The target is a DUF2795 domain-containing protein from Nitrososphaerota, possibly a single domain of it.

Target sequence: MYLDAARMEKFIKKGDLPPVTSSYGIDSLAEVLRDAVFPITKNELVKKHGWKLIDIDLKTRVPASVVLKQLRKESYRSINDVLAELRRRFETQE

Starting minibinder sequence: PSKRMRRDIRKELIKDAKEAKETLKEIIKEAKKSDSPKAKLIYRVAKYLLSEFKKIKNLSEKNMKRLVELNYFKYQLKAYAEEVFNQ

Predicted structure:
């Protein structure tokens, strides 16, 4: 359990979020997935790690689930498989 | 981010907000079954979160940032409630 319920109420009222990652784009996603255990399904990735916040850029912070739900395979054997599939979503591509 | 990515983010926040309200209603129902201090606390936080989601009337930049915060805390509360009620 990351926070107990009493602490949550205080943070919700103040709008106080935990620190963001130290990077942007795909590297921010990689940082929040470093503790993921593989092999893992897309659904478990979203359930266990989708809540974590990533920085798309300097002003855009979203839950990792926003990008993880774009995964197309049912399961993944490694973090590199996940990142390789999602890398194009973070780059300027057509 | 690209225009496509911005649209995807917007769609997900709307969907997450709808799911979060339903999740919070379920948590409130479960918490009412117990008088334990932990259940009372979960009930109070869940009701507060639900009221905060309901205050969001449009998708302004301010409100989208608030939705990100509220959804993060809803996920944390859901995890805590599952631990308390499923164990």
């Amino acid at each position: 359990m990351y926070l107990d319920a009493a602490r949550m109420e205080k943070f919700i009222k103040k709008g106080d979020l935990p620190p963001v990652t130290s990077s942007y784009g795909i590297d921010s996603l990689a940082e929040v997935l470093r503790d993921a255990v593989f092999p893992i399904t897309k659904n478990e990735l979203v359930k266990k790690h989708g809540w974590k916040l990533i920085d798309i850029d300097l002003k855009t912070r979203v839950p990792a689930s926003v990008v993880l739900k774009q995964l197309r395979k049912e399961s993944y054997r490694s973090i590199n498989d996940v990142l390789a599939e999602l890398r194009r979503r973070f780059e300027t591509q057509e | 981010p690209s225009k496509r990515m911005r649209r995807d983010i917007r769609k997900e926040l709307i969907k997450d907000a709808k799911e979060a309200k339903e999740t919070l209603k379920e948590i409130i129902k479960e918490a009412k079954k117990s008088d334990s201090p932990k259940a009372k606390l979960i009930y109070r936080v869940a009701k507060y979160l639900l009221s905060e989601f309901k205050k969001i009337k449009n998708l302004s930049e301010k409100n989208m940032k608030r939705l990100v915060e509220l959804n993060y805390f809803k996920y944390q509360l859901k995890a805590y409630a599952e631990e308390v009620f499923n164990q």

All structures and effects on binding described here are computed, not measured, and reflect how a structure prediction model judges the interface.

## Trial 1: M5F

M5F, in the binder's first helix, leaves predicted binding about the same. The methionine rests against target I56 and R89, and the phenylalanine keeps those contacts while also reaching target V67 and F90. The site evidently has room for an aromatic ring, but touching more of the target brings no clear benefit. The starting design remains the reference, the best design so far and the one on which the next trial builds.

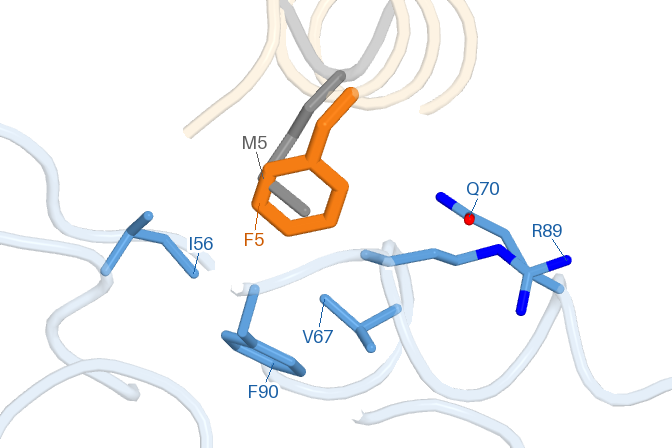
M5F near target I56, V67, R89 and F90, with the old side chain in gray, the new one in orange and target residues in blue. Only one of the repeated predictions is pictured each time, with dashes for its possible hydrogen bonds; the text goes by what most predictions agree on, which may be fewer bonds.

## Trial 2: I9Y

With I9Y, also in the first helix, the design is predicted to bind worse. The isoleucine lies against target V62 and V66, a match of compact, branched hydrocarbons. The tyrosine variant cannot be placed reliably on the target, so its contacts are unknown. A long ring with a polar tip may simply fit these valines poorly. I9 stays.

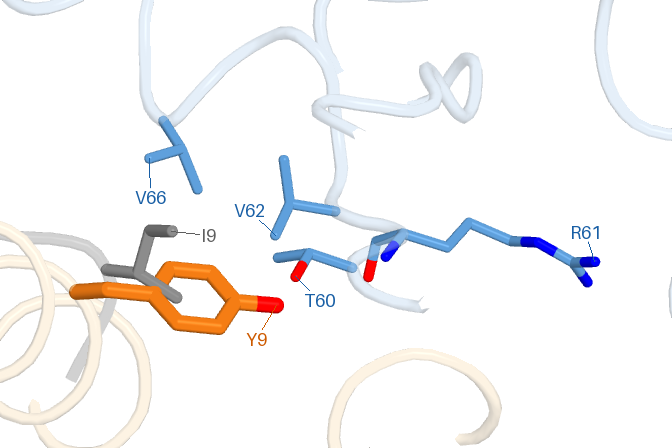
I9Y, laid onto the earlier design's pose, beside target T60, R61, V62 and V66.

## Trial 3: Y80W

Y80W, in the third helix, ranks about level with the reference. The tyrosine touches target A5, and the broader tryptophan extends to target M1 as well. Nearby, binder V45 picks up target M8 while binder L41 loses target A6. The larger ring seems to redistribute contact without improving the overall fit, and it is not kept.

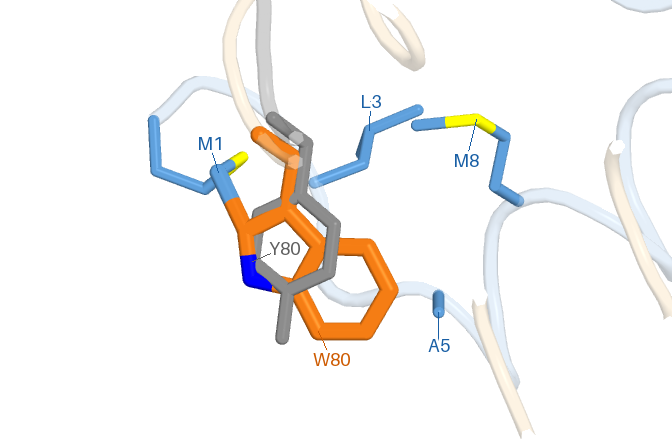
Y80W with target M1, L3, A5 and M8.

## Trial 4: L49M

L49M, in the second helix, is expected to help. Both leucine and methionine sit against I12 on a target helix, so the contacts alone do not explain the gain. Methionine is unbranched and more flexible, which may let it settle more closely around the isoleucine. This design becomes the reference.

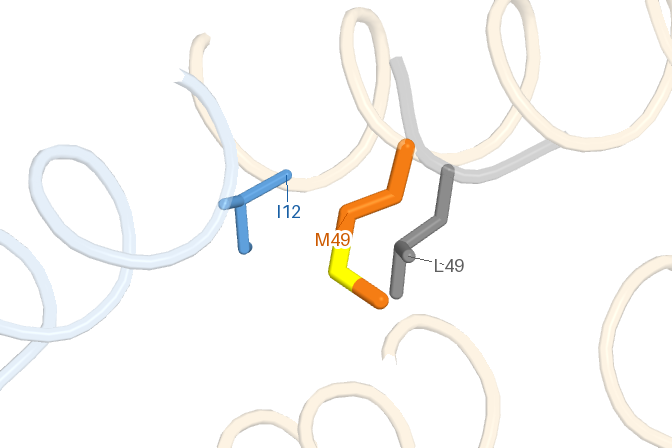
L49M next to target I12.

## Trial 5: R4M

Predicted binding is weaker with R4M, near the start of the first helix. The arginine hydrogen bonds to target Q70, although it also lies near the positive charge of target R89. Methionine removes that possible repulsion, but it loses the hydrogen bond and finds no lasting partner on the target. The arginine's polar contact appears to be worth more than the neighboring charge costs, and R4 is retained.

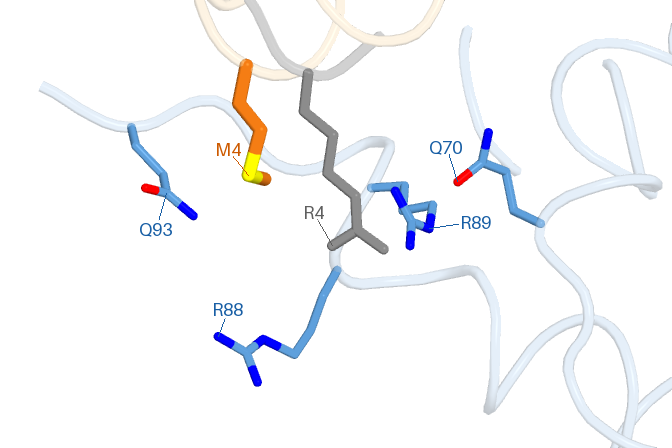
R4M among target Q70, R88, R89 and Q93.

## Trial 6: V68N

V68N, in the third helix, ranks far worse. In the reference, the valine meets L53 on a target strand. With asparagine there is no dependable model of the complex. One plausible cause is that its amide sits against a nonpolar surface without suitable hydrogen bond partners, and asparagine is also a poor helix former. The mutation is dropped.

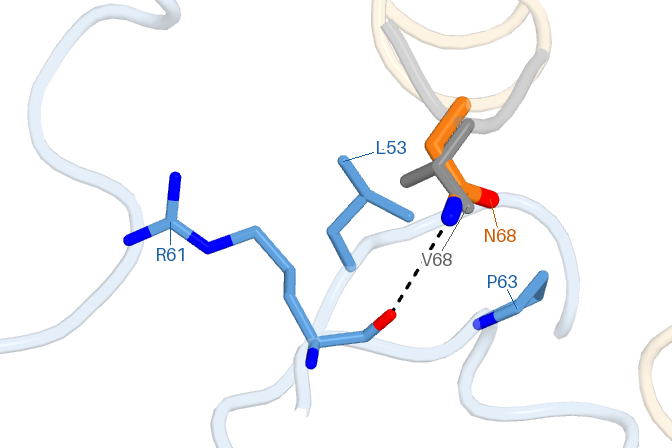
V68N near target L53, R61 and P63.

## Trial 7: F73Y

The design carrying F73Y, in the third helix, is predicted to bind better. The phenylalanine sits among target M8, F11, I12, L17 and P18, where a helix runs into a loop. Tyrosine keeps F11, I12 and L17, trades M8 and P18 for target L3, and hydrogen bonds to the backbone of target D16. The gain probably comes from the hydroxyl finding a polar partner while the ring stays in hydrophobic surroundings. F73Y joins L49M in the reference.

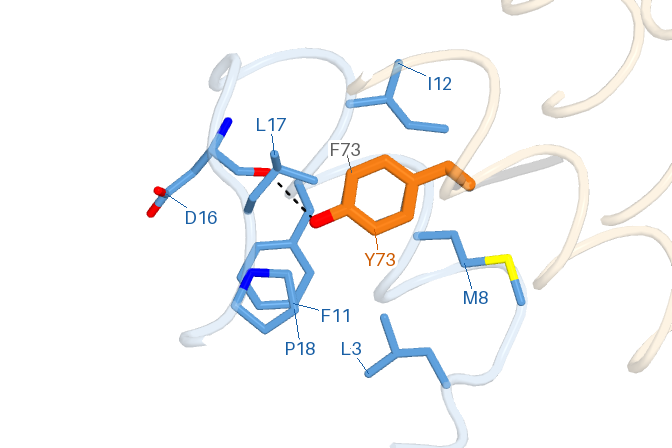
F73Y surrounded by target L3, M8, F11, I12, D16, L17 and P18.

## Trial 8: Y73G and L77R

Together, Y73G and L77R are expected to hurt badly. In the reference, these third-helix residues cover adjoining nonpolar surfaces: Y73 meets target L3, F11, I12 and L17, and L77 meets target M8. The variant's placement on the target is uncertain. Glycine removes both the ring and its hydrogen bond to the target D16 backbone, while arginine brings a charge to a hydrophobic spot. Either could be responsible, and neither is kept.

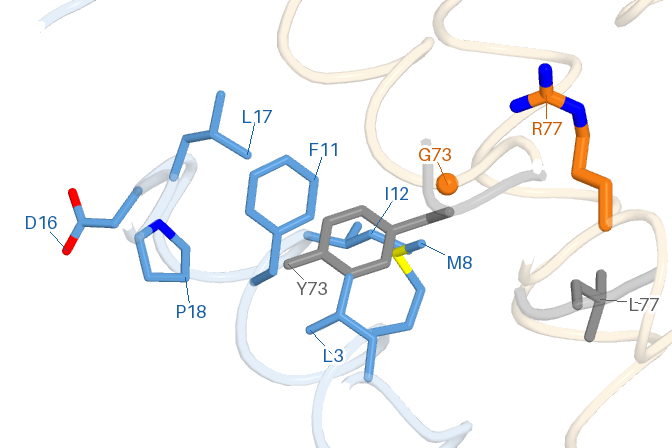
Y73G and L77R with target M8, F11, I12, D16 and L17.

## Trial 9: K65N and E69D

Predicted binding is much weaker when K65N and E69D are made in the third helix. Binder K65 only grazes target K59, whereas E69 lies along the target loop at G15 and L17. The model cannot settle on a bound arrangement for the variant. Aspartate's shorter chain may draw the charge too close to that loop, and both new residues favor helices less than the old ones. The effects cannot be separated, and the reference stands.

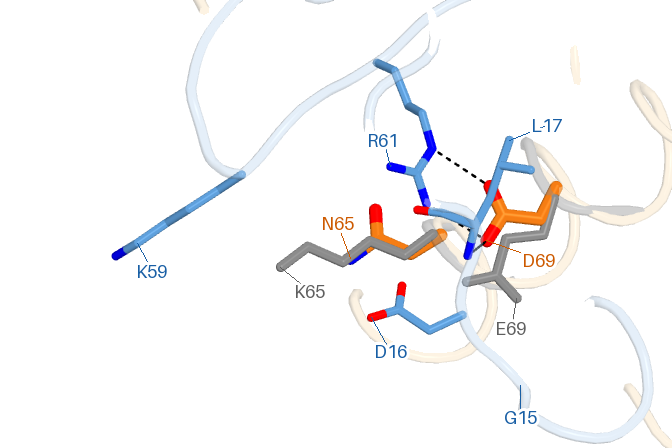
K65N and E69D near target G15, D16, L17, K59 and R61.

## Trial 10: A17G

A17G, in the first helix, ranks worse. Neither alanine nor glycine makes a persistent contact with the target. Elsewhere, binder Y80 loses target M8, and binder K15 is no longer near the similarly charged target K69. The effect is probably indirect: glycine makes a helix more flexible and may loosen the framework that holds the contact residues in place. A17 stays.

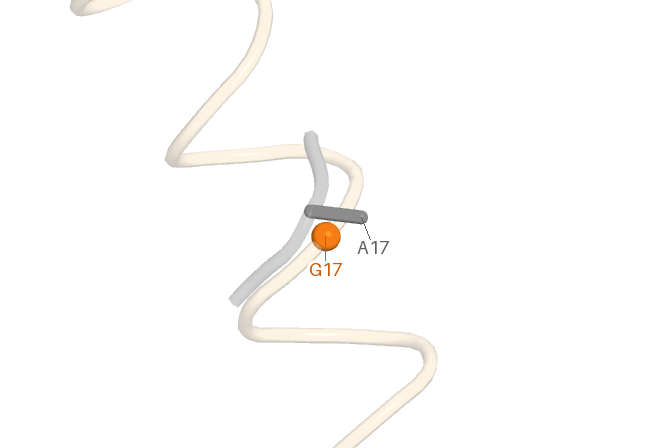
A17G, with no target residue close enough to be drawn.

## Trial 11: Q76Y

With Q76Y, in the third helix, the design is predicted to bind far worse. The glutamine touches target M8 and hydrogen bonds to the backbone of target M1. Tyrosine keeps M8 and reaches target W51, and binder P1 gains target I56, but the hydrogen bond disappears. That loss, or the difficulty of fitting a rigid ring here, may outweigh the added contact. The mutation is discarded.

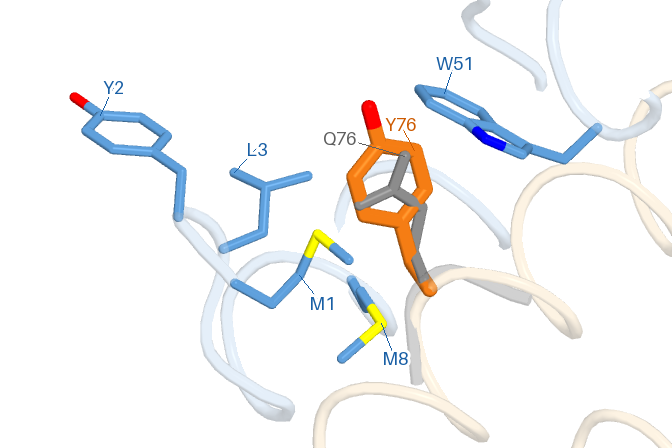
Q76Y beside target M1, Y2, L3, M8 and W51.

## Trial 12: M5Q and R66E

The pair M5Q and R66E ranks far worse than the reference. M5, in the first helix, lies against target I56, V67 and R89, while R66, in the third, touches target I12 and hydrogen bonds to its backbone. No trustworthy complex emerges for the variant. Glutamine puts a polar group where methionine and phenylalanine both fit, and glutamate reverses the charge at 66 and cannot donate arginine's hydrogen bond. Two separate parts of the interface change at once, so the loss cannot be assigned to either. Neither mutation goes forward.

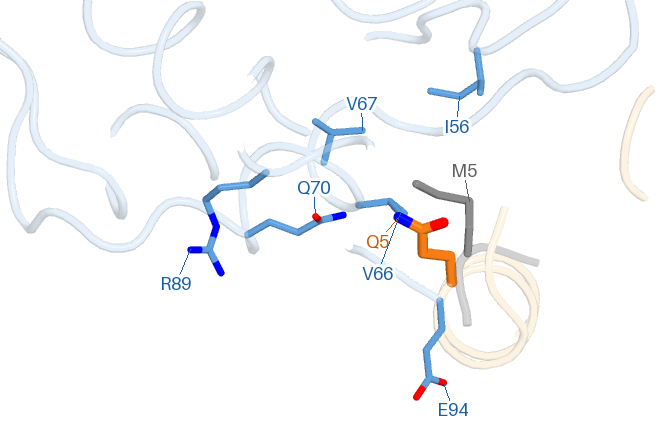
M5Q with target I56, V66, V67, Q70 and R89.

## Trial 13: Y75H

Predicted binding is stronger with Y75H, in the third helix. Tyrosine and histidine both lean against W51 in a target loop. The new contacts appear elsewhere, as binder E12 touches target S65 and hydrogen bonds to it. The smaller ring may let the binder seat itself a little differently, though the local contacts do not establish this. Y75H is added to the reference.

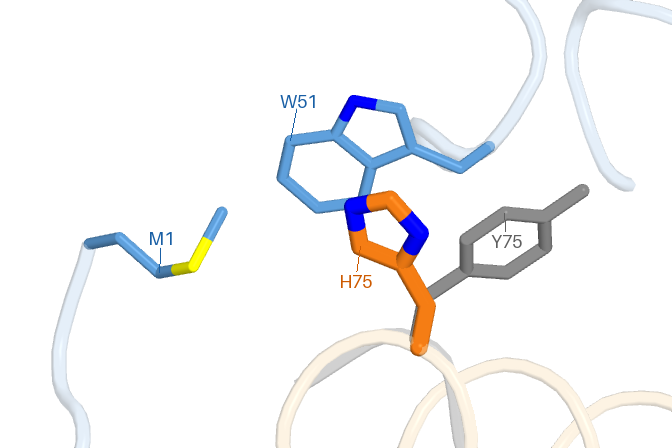
Y75H near target M1 and W51.

## Trial 14: D16L and E69M

Combining D16L in the first helix with E69M in the third is expected to help. Binder D16 only brushes target P63, whereas leucine rests firmly against it, and binder V68 now reaches that proline too. At 69, methionine keeps target L17 and exchanges target G15 for I12. The hydrogen bond from binder R66 to the target I12 backbone is lost.

Both mutations replace an acid with a hydrophobic side chain beside nonpolar target residues, which plausibly eases the cost of excluding water. Neither is tested alone, so the credit belongs to the pair, and both enter the reference.

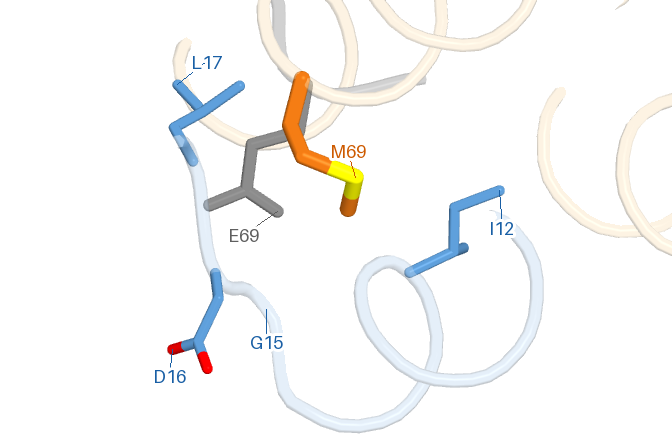
E69M alongside target I12, G15, D16 and L17.

## Trial 15: L77W

L77W, in the third helix, makes no clear difference to predicted binding. Tryptophan keeps the leucine's contact with target M8 and adds target A5, and binder M69 gains target G15. However, binder L41 loses target A6, binder Y80 loses target D4, and binder R44 comes near the positive target K13. As at position 80, extra bulk along this target helix seems to trade some contacts for others. L77 stays.

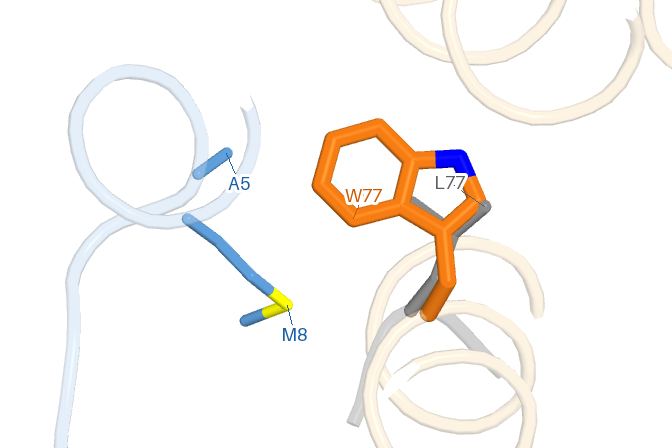
L77W with target A5 and M8.

## Trial 16: D8S

The D8S variant, altered in the first helix, ranks about the same. The aspartate makes only glancing contact with target V66 and Q70, while serine hydrogen bonds to Q70. Binder Y48 gains target E9 and binder R66 recovers its bond to the target I12 backbone, but binder I9 loses target V66. These changes may offset one another, and a hydrogen bond that water could equally supply often adds little. The reference is unchanged.

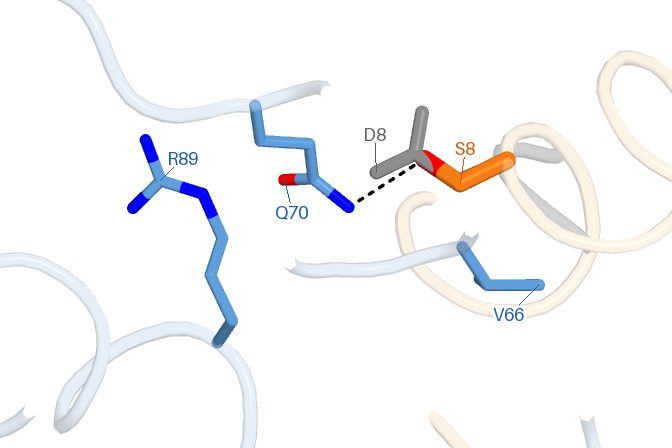
D8S near target V66, Q70 and R89.

## Trial 17: D8N

D8N is likewise expected to neither help nor hurt. Asparagine skims target V66 and Q70 just as aspartate does, and binder Y73 loses its contact with target L17. With aspartate, serine and asparagine all faring alike, the negative charge at this position appears unimportant. D8 is left in place.

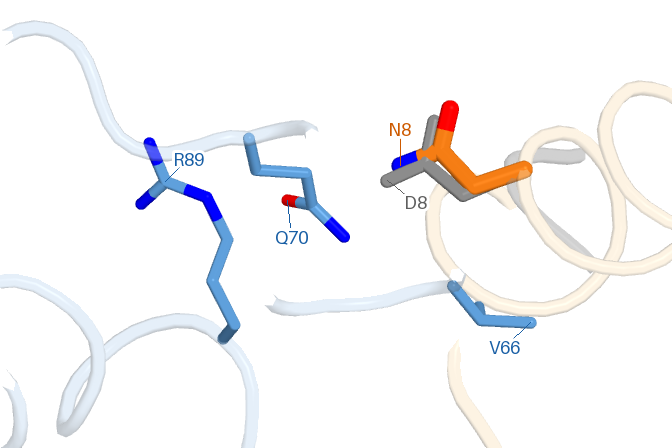
D8N near target V66, Q70 and R89.

## Trial 18: V68S

Predicted binding holds steady with V68S, in the third helix. The valine now nestles against target L53, V62 and P63, and serine exchanges these contacts for a hydrogen bond to the backbone of target R61. Binder M49, R66 and M69 gain contacts with target M8, I12 and G15, respectively, while binder Y80 loses target D4.

Polarity alone therefore seems not to explain the earlier result with asparagine. Serine may be small enough to fit and satisfy its hydroxyl, although the reference has also changed since that trial. V68 is retained.

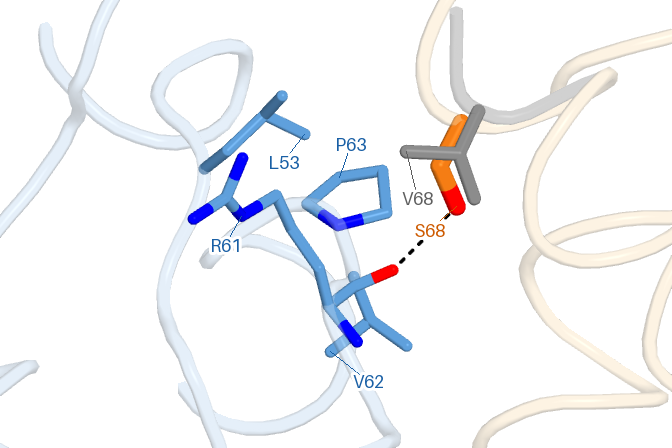
V68S beside target L53, R61, V62 and P63.

## Trial 19: P1N and M69L

P1N, at the binder's N-terminus, and M69L, in the third helix, together rank on a par with the reference. The proline touches target T60, and asparagine adds hydrogen bonds to target D57 and T60. Leucine keeps the methionine's contacts with target I12 and L17 and adds target G15 and D16, while binder R66 again bonds to the target I12 backbone. The contacts do not explain why these additions bring no gain, and one mutation could be masking the other. Neither is adopted.

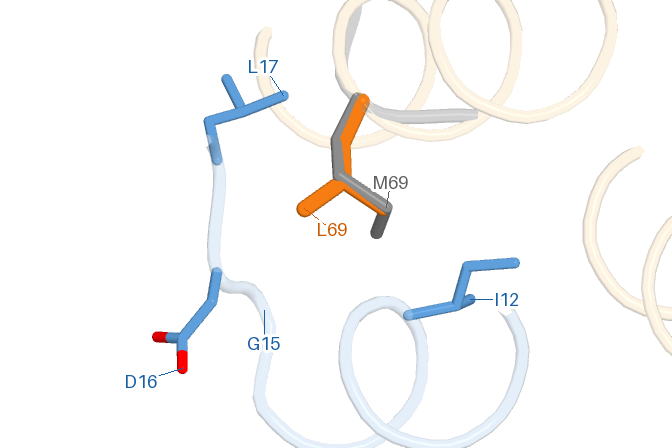
M69L alongside target I12, G15, D16 and L17.

## What this target favors

The best design overall comes from trial 14 and carries D16L, L49M, E69M, F73Y and Y75H. It ranks far better than the starting design, and its interface is modelled with confidence.

Final sequence: PSKRMRRDIRKELIKLAKEAKETLKEIIKEAKKSDSPKAKLIYRVAKYMLSEFKKIKNLSEKNMKRLVMLNYYKHQLKAYAEEVFNQ

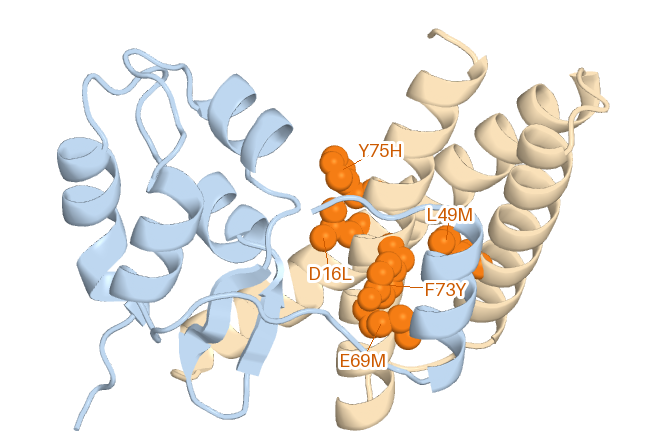
The whole final complex, with the target in pale blue, the binder in pale orange and the side chains that differ from the start as orange spheres.

The predictions favor a binder that covers two largely nonpolar regions. On the one formed by target M8, F11, I12 and L17, they favor tyrosine at binder position 73, whose hydroxyl reaches the target D16 backbone, and methionine at 49. Hydrophobic residues at 69 and 77 and a slender, polar glutamine at 76 surround them. Binder Y72 and H75 extend this surface to target W51, with histidine preferred to tyrosine at 75.

On the other region, around target I56, V62, P63, V66 and V67, the predictions favor methionine or phenylalanine at binder position 5, isoleucine at 9, and valine or serine at 68. Leucine at 16 is supported in combination with methionine at 69. Among the charged residues, arginine at 4 is preferred to methionine. The final model also has salt bridges from binder E12 to target K69 and from binder R44 to target E9, though neither is tested by mutation.

The predictions argue against tyrosine at binder positions 9 and 76, asparagine at 68 and glycine at 17. They also disfavor Y73G with L77R, K65N with E69D, and M5Q with R66E, each judged only as a pair. Larger rings at 5, 77 and 80 and new hydrogen bonds from 1 and 8 bring no clear predicted gain, so a side chain that suits its surroundings appears to matter more than one that simply touches more of the target.